# Fitting a nanobody to a bacterial cupin domain

How can a protein grip a surface made of strand edges and loops? The site on this bacterial cupin type-2 domain-containing protein mixes nonpolar side chains with charged groups and exposed backbone. A binder must cover the nonpolar patches without leaving polar atoms stripped of water and lacking a partner.

Target sequence: MRKFIALGVIAAGFSTHSLHAATRVTPLTAHDLQGIPGKEGAMLTVDYGPGDSDPIHKHNASVFVYVLKGSVIMQVKGGVPVTLKEGQTFFEGPDDIHLVGRNASQTEPARFLAFFVKNKTAPFVSPAN

Starting nanobody: QVQLVESGGGLVQAGGSLRLSCAASGITSSIFEIGWYRQAPGKERELVAGIVGFTGGTYYADSVKGRFTISRDNAKNTVYLQMNSLKPEDTAVYYCAATTIYSLVAFYWGQGTQVTVSS

A model of the two together, with the target as the first chain:
């Protein structure tokens, strides 16, 4: 009699990788943008652990990315995936859907700076409905 | 990991008031943004009000400005939505939602609390 694999399905349960999410956002600064009423700028860093990725999302902002350490892969819907190394940049606008945001390495951490330009009255991220 | 539990919904006459509470538990120091969304039958979920953790900035949907006030009590890890001058259009399930510094793009949702405003 063959052994049952039913267990394999159950092990699925838990987004097992989320237990190891080393992703860490560090807010740095935020300021009203004088001369541009209603807008603010905000800077933060994102650390990815090896193999980390973000779910699909949308920002309520223009976002400029600058890679500080390691390498990341980024893609907006309708564009091609781009591998970014230290010193390279990426841009996404307020209407872009961020399809891929992940560490390019399974073994090394990565870090990037994110600079947001957004309406002061908007959240940083909208849920993906 | 953060858990959110809403309370304070109910039935109220137009022009009345309600105060919603969202009690947060778990690693609440990690909350990046927290606020309220609502969903009326047959409509998409929409932002109502929120607070940015690191700036303390508050924001409101245009439809509720001047009537609703969001506030928080850090000692109780609770966010409040004071809803005044309620209208039948405010009838919806109200959800507390948060993001964290461990993922700005992964939302934690409460179970929702029903608000019904009778004309």
């Amino acid at each position: 009699m063959r052994k049952f694999i039913a267990l394999g399905v159950i092990a699925a349960g838990f987004s097992t990788h989320s237990l190891h999410a080393a992703t860490r956002v560090t807010p740095l600064t935020a300021h009203d943008l004088q001369g541009i009423p209603g807008k603010e700028g905000a800077m933060l860093t994102v650390d990815y652990g090896p193999g980390d990725s973000d779910p699909i999302h949308k920002h309520n902002a223009s976002v400029f990315v600058y890679v500080l350490k390691g390498s990341v892969i980024m893609q907006v819907k309708g564009g091609v995936p781009v591998t970014l190394k230290e010193g390279q940049t990426f841009f996404e606008g307020p209407d872009d859907i961020h399809l891929v945001g992940r560490n390019a390495s399974q073994t090394e951490p990565a870090r990037f700076l994110a600079f947001f330009v957004k309406n002061k009255t908007a959240p940083f991220v909208s849920p993906a409905n | 990991q953060v858990q959110l539990v809403e309370s304070g919904g109910g039935l109220v006459q137009a022009g009345g008031s309600l105060r919603l509470s969202c009690a947060a538990s778990g690693i609440t120091s990690s909350i990046f943004e927290i606020g309220w969304y609502r969903q009326a039958p047959g409509k998409e979920r929409e932002l109502v009000a929120g607070i940015v953790g690191f700036t303390g900035g508050t924001y409101y949907a245009d439809s509720v400005k001047g009537r609703f006030t969001i506030s928080r009590d850090n000692a109780k890890n609770t966010v409040y939505l004071q809803m005044n001058s309620l209208k039948p259009e405010d009838t919806a399930v109200y959800y507390c939602a948060a993001t964290t510094i461990y993922s700005l793009v992964a939302f934690y949702w409460g179970q929702g609390t029903q608000v019904t405003v009778s004309s």

All structures and outcomes here are computed, and none rests on a binding experiment. Residues are numbered sequentially along each chain, without an antibody numbering scheme. Each round mutates the best nanobody so far, called the template, and is compared with it.

## Round 1: E33Q

Binder E33, in CDR1, lies against target P123 and F124 and hydrogen-bonds to the F124 backbone. With glutamine, predicted binding is stronger, and this variant becomes the template. Q33 bonds to the backbone of both F124 and V125. An amide can donate as well as accept hydrogen bonds, which probably suits this stretch better than a carboxylate does.

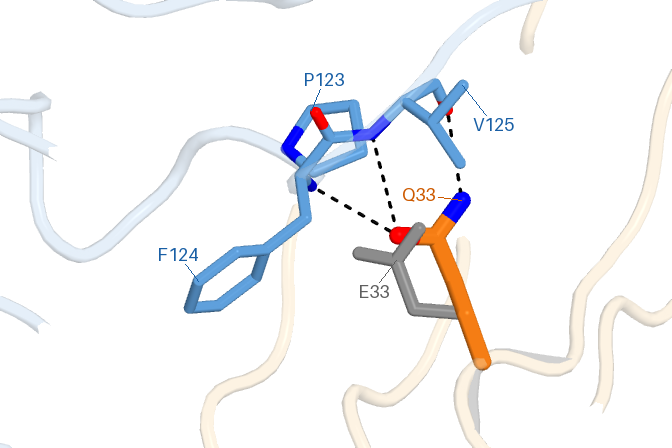
E33Q beside target P123, F124 and V125, with the old side chain gray, the new one orange and target residues blue. Throughout, dashed lines are the polar contacts of just the one model drawn; the text follows the consensus of the predictions, so the two can differ.

## Round 2: F32V and F54L

Binder F32 touches target L44 and F124, while F54, in CDR2, rests on target P27 and A30. The double mutant is predicted to bind far more weakly and is dropped. The nanobody shifts, with V32 losing L44 and L54 losing P27. Smaller side chains may fill this nonpolar patch poorly, though their separate effects are unknown.

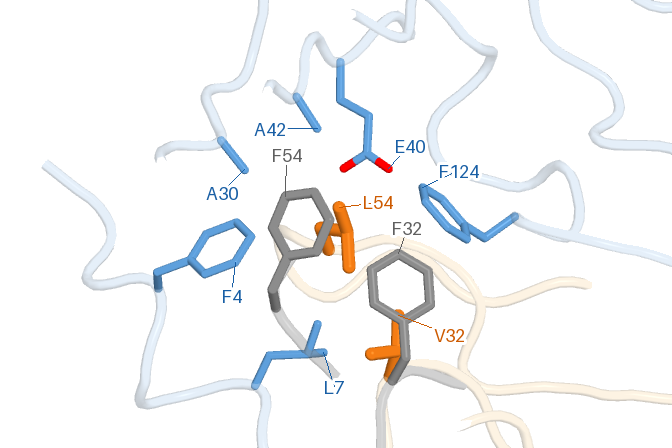
F32V and F54L near target A30, E40, A42 and F124, with the old binder laid onto the new pose.

## Round 3: T55V and Y102F

Binder T55 contacts target F124, and Y102, in CDR3, contacts target R24. Predicted binding is reduced, so the template stays. Both contacts persist, but V55 also meets target E40, and binder F32 loses L44. Each mutation removes a hydroxyl, and this round alone cannot say which matters.

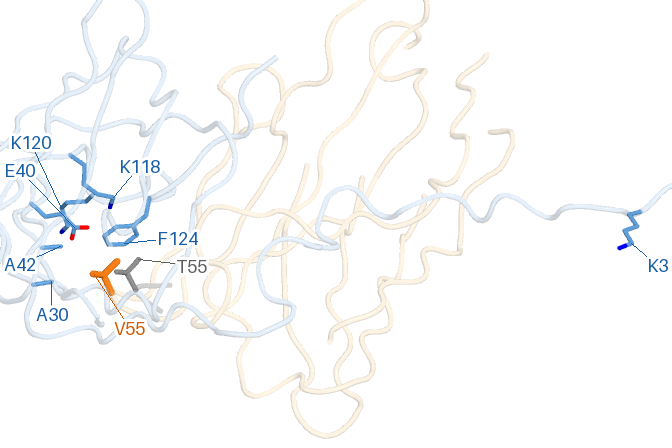
T55V near target A30, E40 and F124.

## Round 4: T55K

Here the threonine beside target F124 becomes lysine. Predicted binding is essentially unchanged, and T55 is retained. K55 reaches target A30 and forms a salt bridge with target D32, but binder F32 loses L44 and V52 loses F124. The gains and losses may cancel.

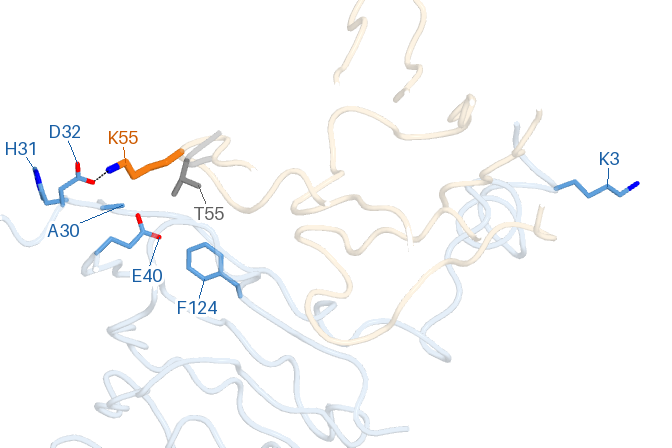
T55K near target A30, D32 and E40.

## Round 5: Y102F

The tyrosine against target R24 now loses its hydroxyl alone. The variant comes out about level in the prediction and is not kept. F102 still contacts R24, so the ring seems sufficient. This points to T55V as the likelier liability in round 3, perhaps because it puts a nonpolar group beside the target's charged E40.

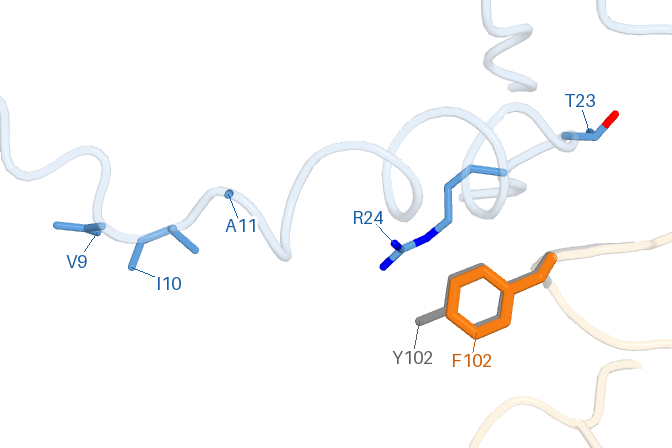
Y102F beside target T23 and R24.

## Round 6: V105A

Binder V105, in CDR3, touches target D54, P55, H57 and V125. Alanine improves predicted binding and joins the template. Of those contacts, A105 retains only H57. The branched valine may have crowded this partly polar spot.

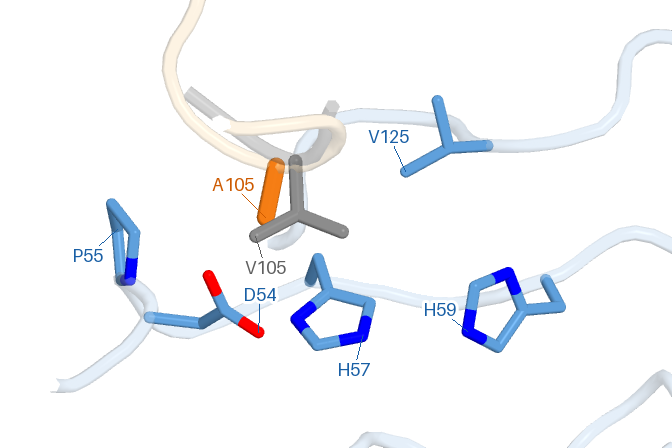
V105A among target D54, P55, H57 and V125.

## Round 7: A106K

Binder A106 only grazes target P55. Lysine makes no appreciable difference to predicted binding, so alanine stays. K106 is equally peripheral, and probably leaves its charge in water.

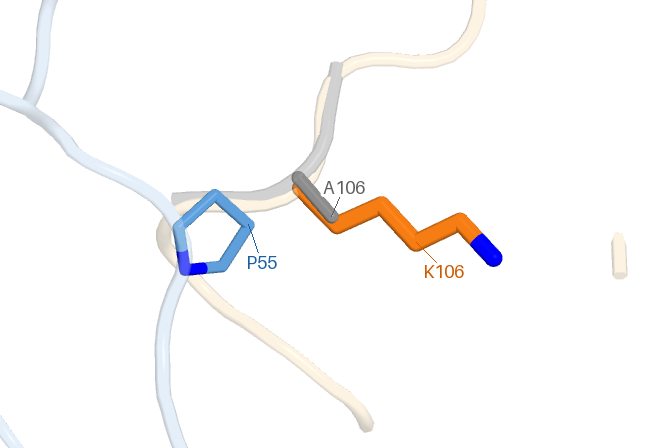
A106K beside target P55.

## Round 8: T58S

Binder T58 sits at the fringe of the site, near target K120 and T121. With serine, predicted binding is about the same, and the template stands. S58 is just as loosely engaged, so the lost methyl group apparently contributed little.

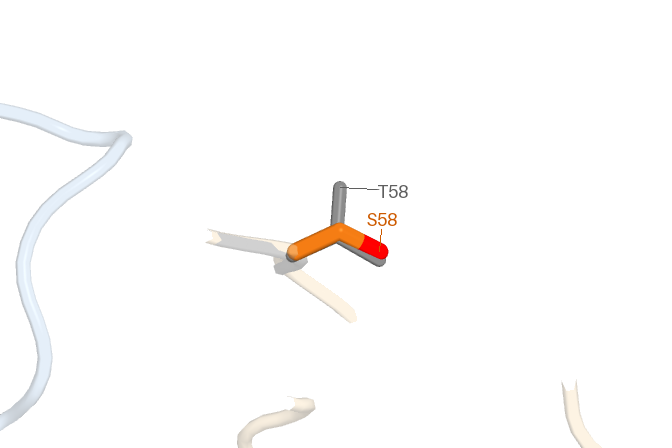
T58S, with no target residue close enough to be drawn.

## Round 9: L104G and A106K

In the template, L104 contacts target V125 and A106 skims target P55. The pair comes out ahead in the prediction, and both mutations are carried forward. G104 makes little contact itself, but K106 settles against P55, binder F32 reaches target V25, and the backbone of A105 hydrogen-bonds to target D54.

Because A106K alone was neutral, glycine is the likelier cause, although the two could cooperate. Its small size and flexibility may let CDR3 lie closer to the target.

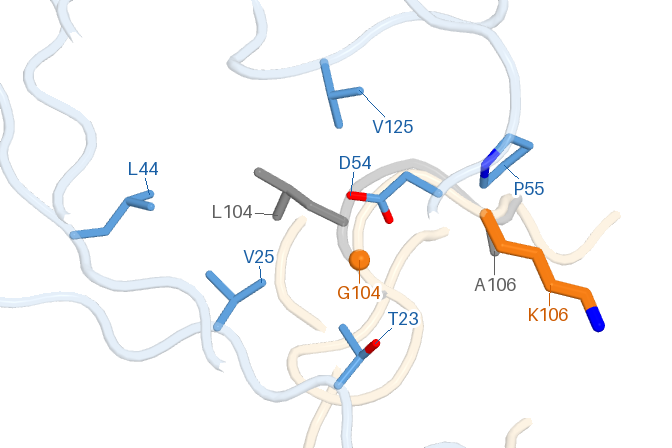
L104G and A106K near target V25, D54, P55 and V125.

## Round 10: F54I and F107S

Binder F54 now covers target P27, T29, A30 and F124, while F107 lies along target V125, S126 and P127. Predicted binding is far weaker, and the pair is discarded. The variant cannot be placed reliably on the target, so no new contacts can be read. Losing both rings plausibly removes too much nonpolar surface.

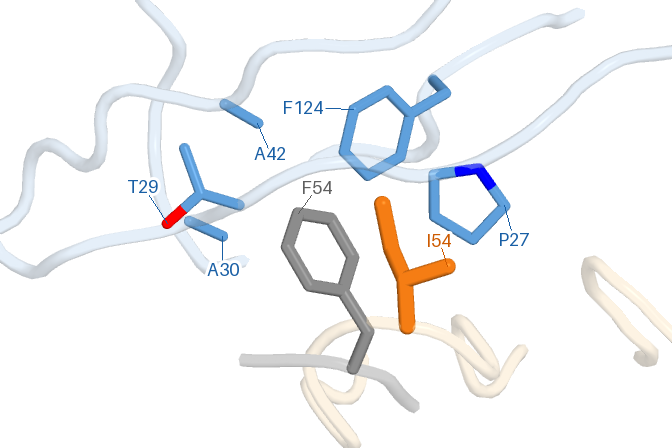
F54I near target P27, T29, A30 and F124.

## Round 11: G104L and F107Y

Binder G104 lies lightly against target T23, V25 and D54, and F107 spans target V125 to P127. This variant falls behind in the prediction and is not kept. L104 contacts V25 and Y107 hydrogen-bonds to the V125 backbone, but binder A105 loses its bond to D54 and F32 loses V25. That reversal of round 9's gains suggests the leucine is responsible, though F107Y is not tested alone.

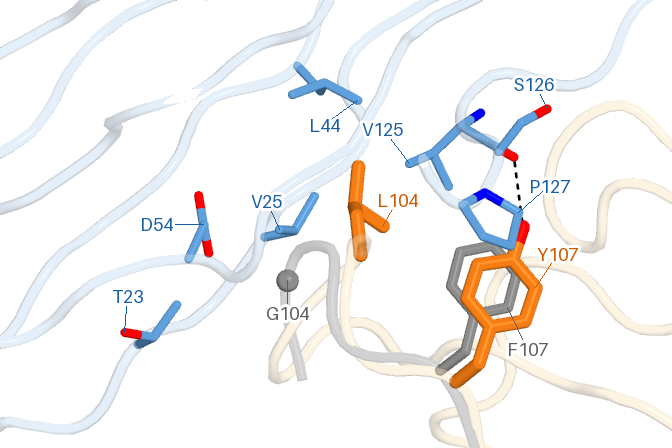
G104L and F107Y near target V25, D54, V125 and P127.

## Round 12: V52D and I101T

Binder V52 touches target F124. I101 rests against target V25, and their backbones share a hydrogen bond. Predicted binding is greatly reduced, leaving the template in place. D52 puts a charge against the F124 ring, T101 loses the backbone bond, and binder Y102 moves off target R24. Either mutation could be costly, since each brings polarity to a nonpolar contact.

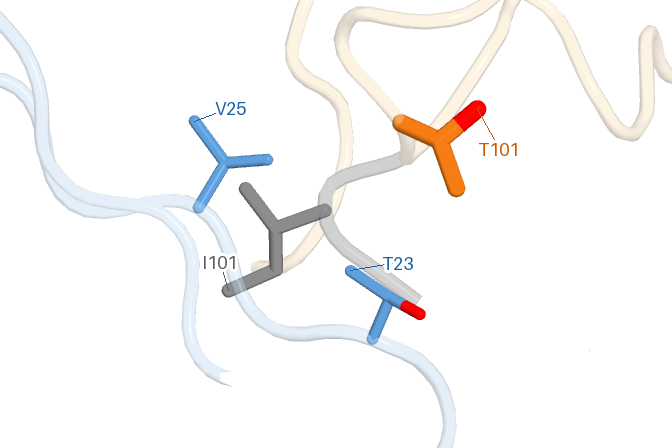
I101T near target T23 and V25, with the old binder laid onto the new pose.

## Round 13: F54Y

This mutation adds a hydroxyl to the binder ring covering target P27, T29, A30 and F124. The variant is predicted to bind more weakly and is set aside. Y54 keeps those contacts and hydrogen-bonds to the backbone of target T29 and M43, while binder F32 loses target V25. The new bonds may not repay the cost of removing water from the hydroxyl.

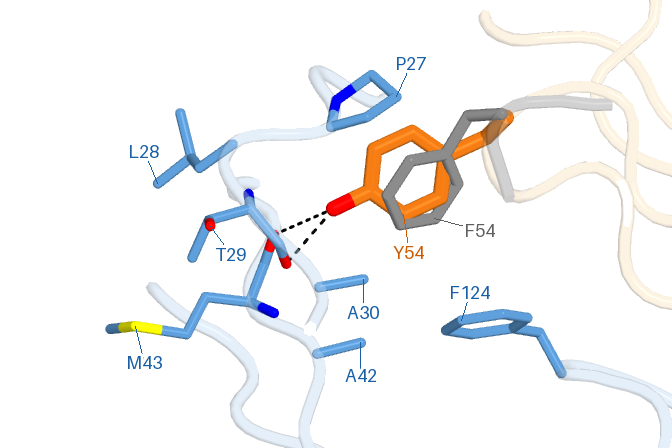
Y54 replacing F54 near target P27, T29, A30, M43 and F124.

## Round 14: A105L

Binder A105 fits against target D54, P55 and H57, with its backbone bonded to D54. Leucine weakens predicted binding, so alanine remains. L105 reaches target V125, but the backbone bond disappears and binder K106 loses P55. As with valine earlier, extra bulk seems to hinder the loop's fit.

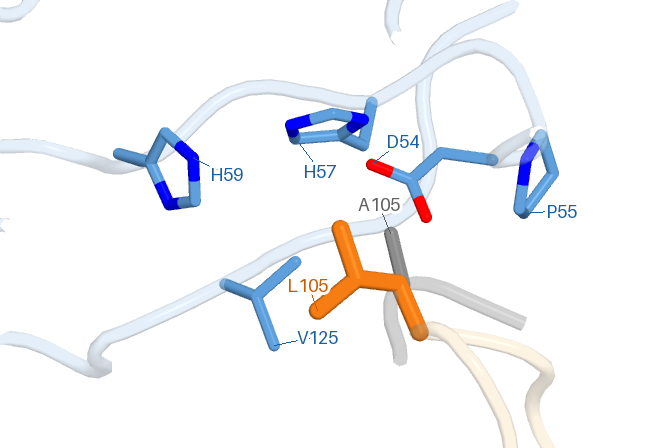
A105L among target D54, P55, H57 and V125.

## Round 15: F54D and T99A

Binder F54 covers the patch around target P27 and F124, whereas T99 only brushes target V125. The variant comes out far behind in the prediction and is dropped. No dependable binding arrangement emerges. A carboxylate on a largely nonpolar patch is the more obvious suspect, but T99A may contribute.

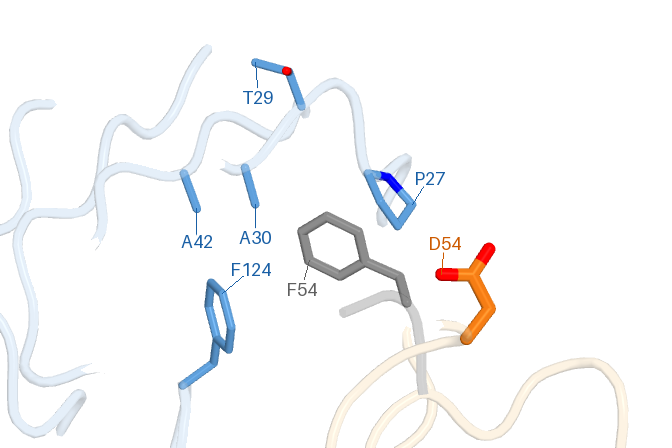
F54D near target P27, T29, A30 and F124, with the variant laid onto the template's pose.

## Round 16: G104D

Binder G104 lies near target T23, V25 and D54. Aspartate makes predicted binding much weaker, and glycine is retained. D104 presses against target V25, V46 and D54, and binder A105 loses its bond to D54. Repulsion between the two aspartates probably compounds the cost of adding a side chain here.

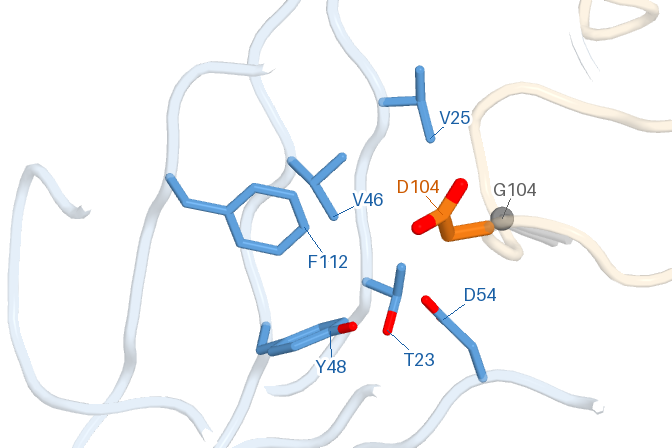
G104D near target V25, V46 and D54.

## Round 17: F32Y

Binder F32 nestles among target V25, P27, L44 and F124. With tyrosine, predicted binding falls sharply, so the template is unchanged. The nanobody shifts, leaving Y32 only a glancing contact with F124 and breaking the bonds from binder I101 to V25 and A105 to D54. This nonpolar cluster apparently has neither room nor a partner for a hydroxyl.

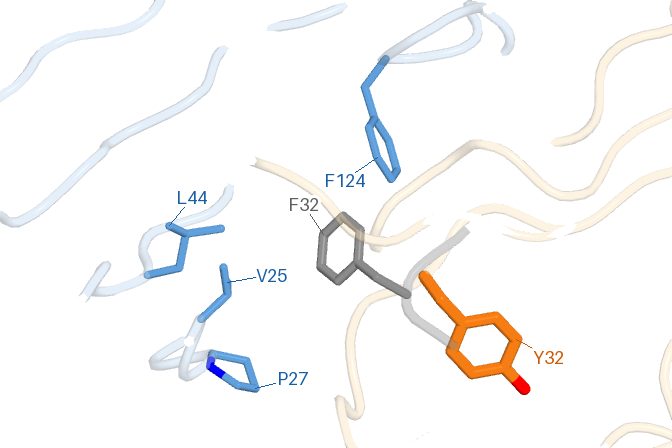
F32Y near target V25, P27, L44 and F124.

## Round 18: I101T

Binder I101, which meets target V25 through both side chain and backbone, is now mutated alone. The variant is predicted to bind far more weakly and is discarded. The nanobody shifts, the backbone bond is lost, and binder Y102 again leaves target R24. Isoleucine probably holds the backbone in position for that bond. I101T could therefore account for round 12 by itself, leaving the effect of V52D unresolved.

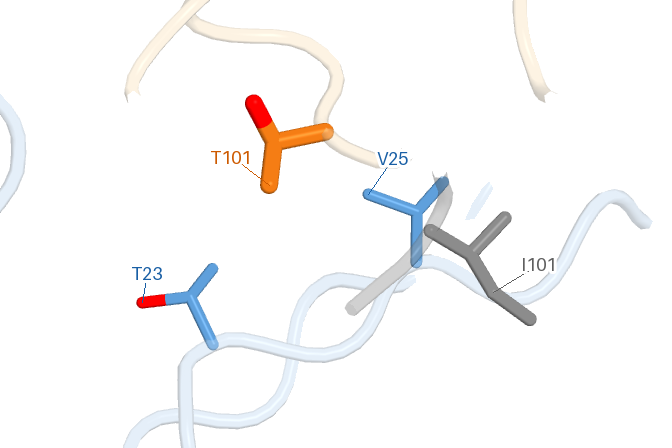
I101T beside target T23 and V25, with the old binder laid onto the new pose.

## The resulting design

The best design is the template from round 9, carrying E33Q, L104G, V105A and A106K. It is predicted to bind far more tightly than the starting nanobody, and its interface is modelled with confidence.

Final sequence: QVQLVESGGGLVQAGGSLRLSCAASGITSSIFQIGWYRQAPGKERELVAGIVGFTGGTYYADSVKGRFTISRDNAKNTVYLQMNSLKPEDTAVYYCAATTIYSGAKFYWGQGTQVTVSS

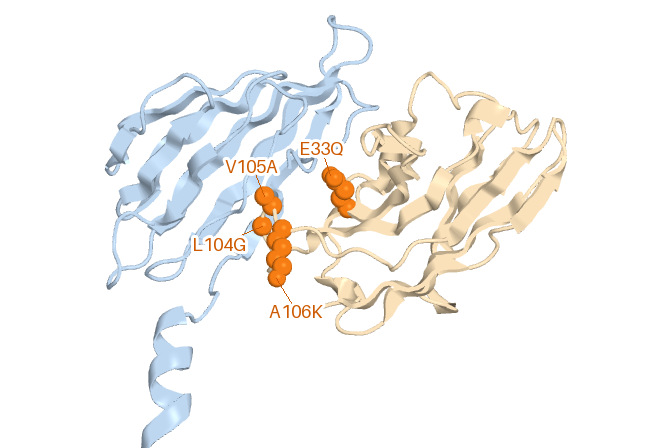
The final complex, with the target pale blue, the binder pale orange and the side chains that differ from the start as orange spheres.

## What this target wants from a binder

The predictions favor a nonpolar core, with binder F32 and F54 covering the patch around target P27 and F124, and I101 against target V25. Binder F107 and framework residues Y37 and W109 extend the interface to target P127, although none is tested alone.

Around this core, they favor hydrogen bonds involving backbone atoms: binder Q33 to target F124 and V125, I101 to V25, and A105 to D54. Position 33 does better with an amide than an acid, and positions 104 and 105 do best with glycine and alanine among the residues tried. The binder's margins are more tolerant, accepting lysine at 55 or 106, serine at 58 and phenylalanine at 102.

The predictions argue against hydroxyls on the rings at binder positions 32 and 54, threonine at 101, bulk at 105, and an acid at 104 beside target D54. An added hydrogen bond or salt bridge appears to help only when the surrounding fit is preserved.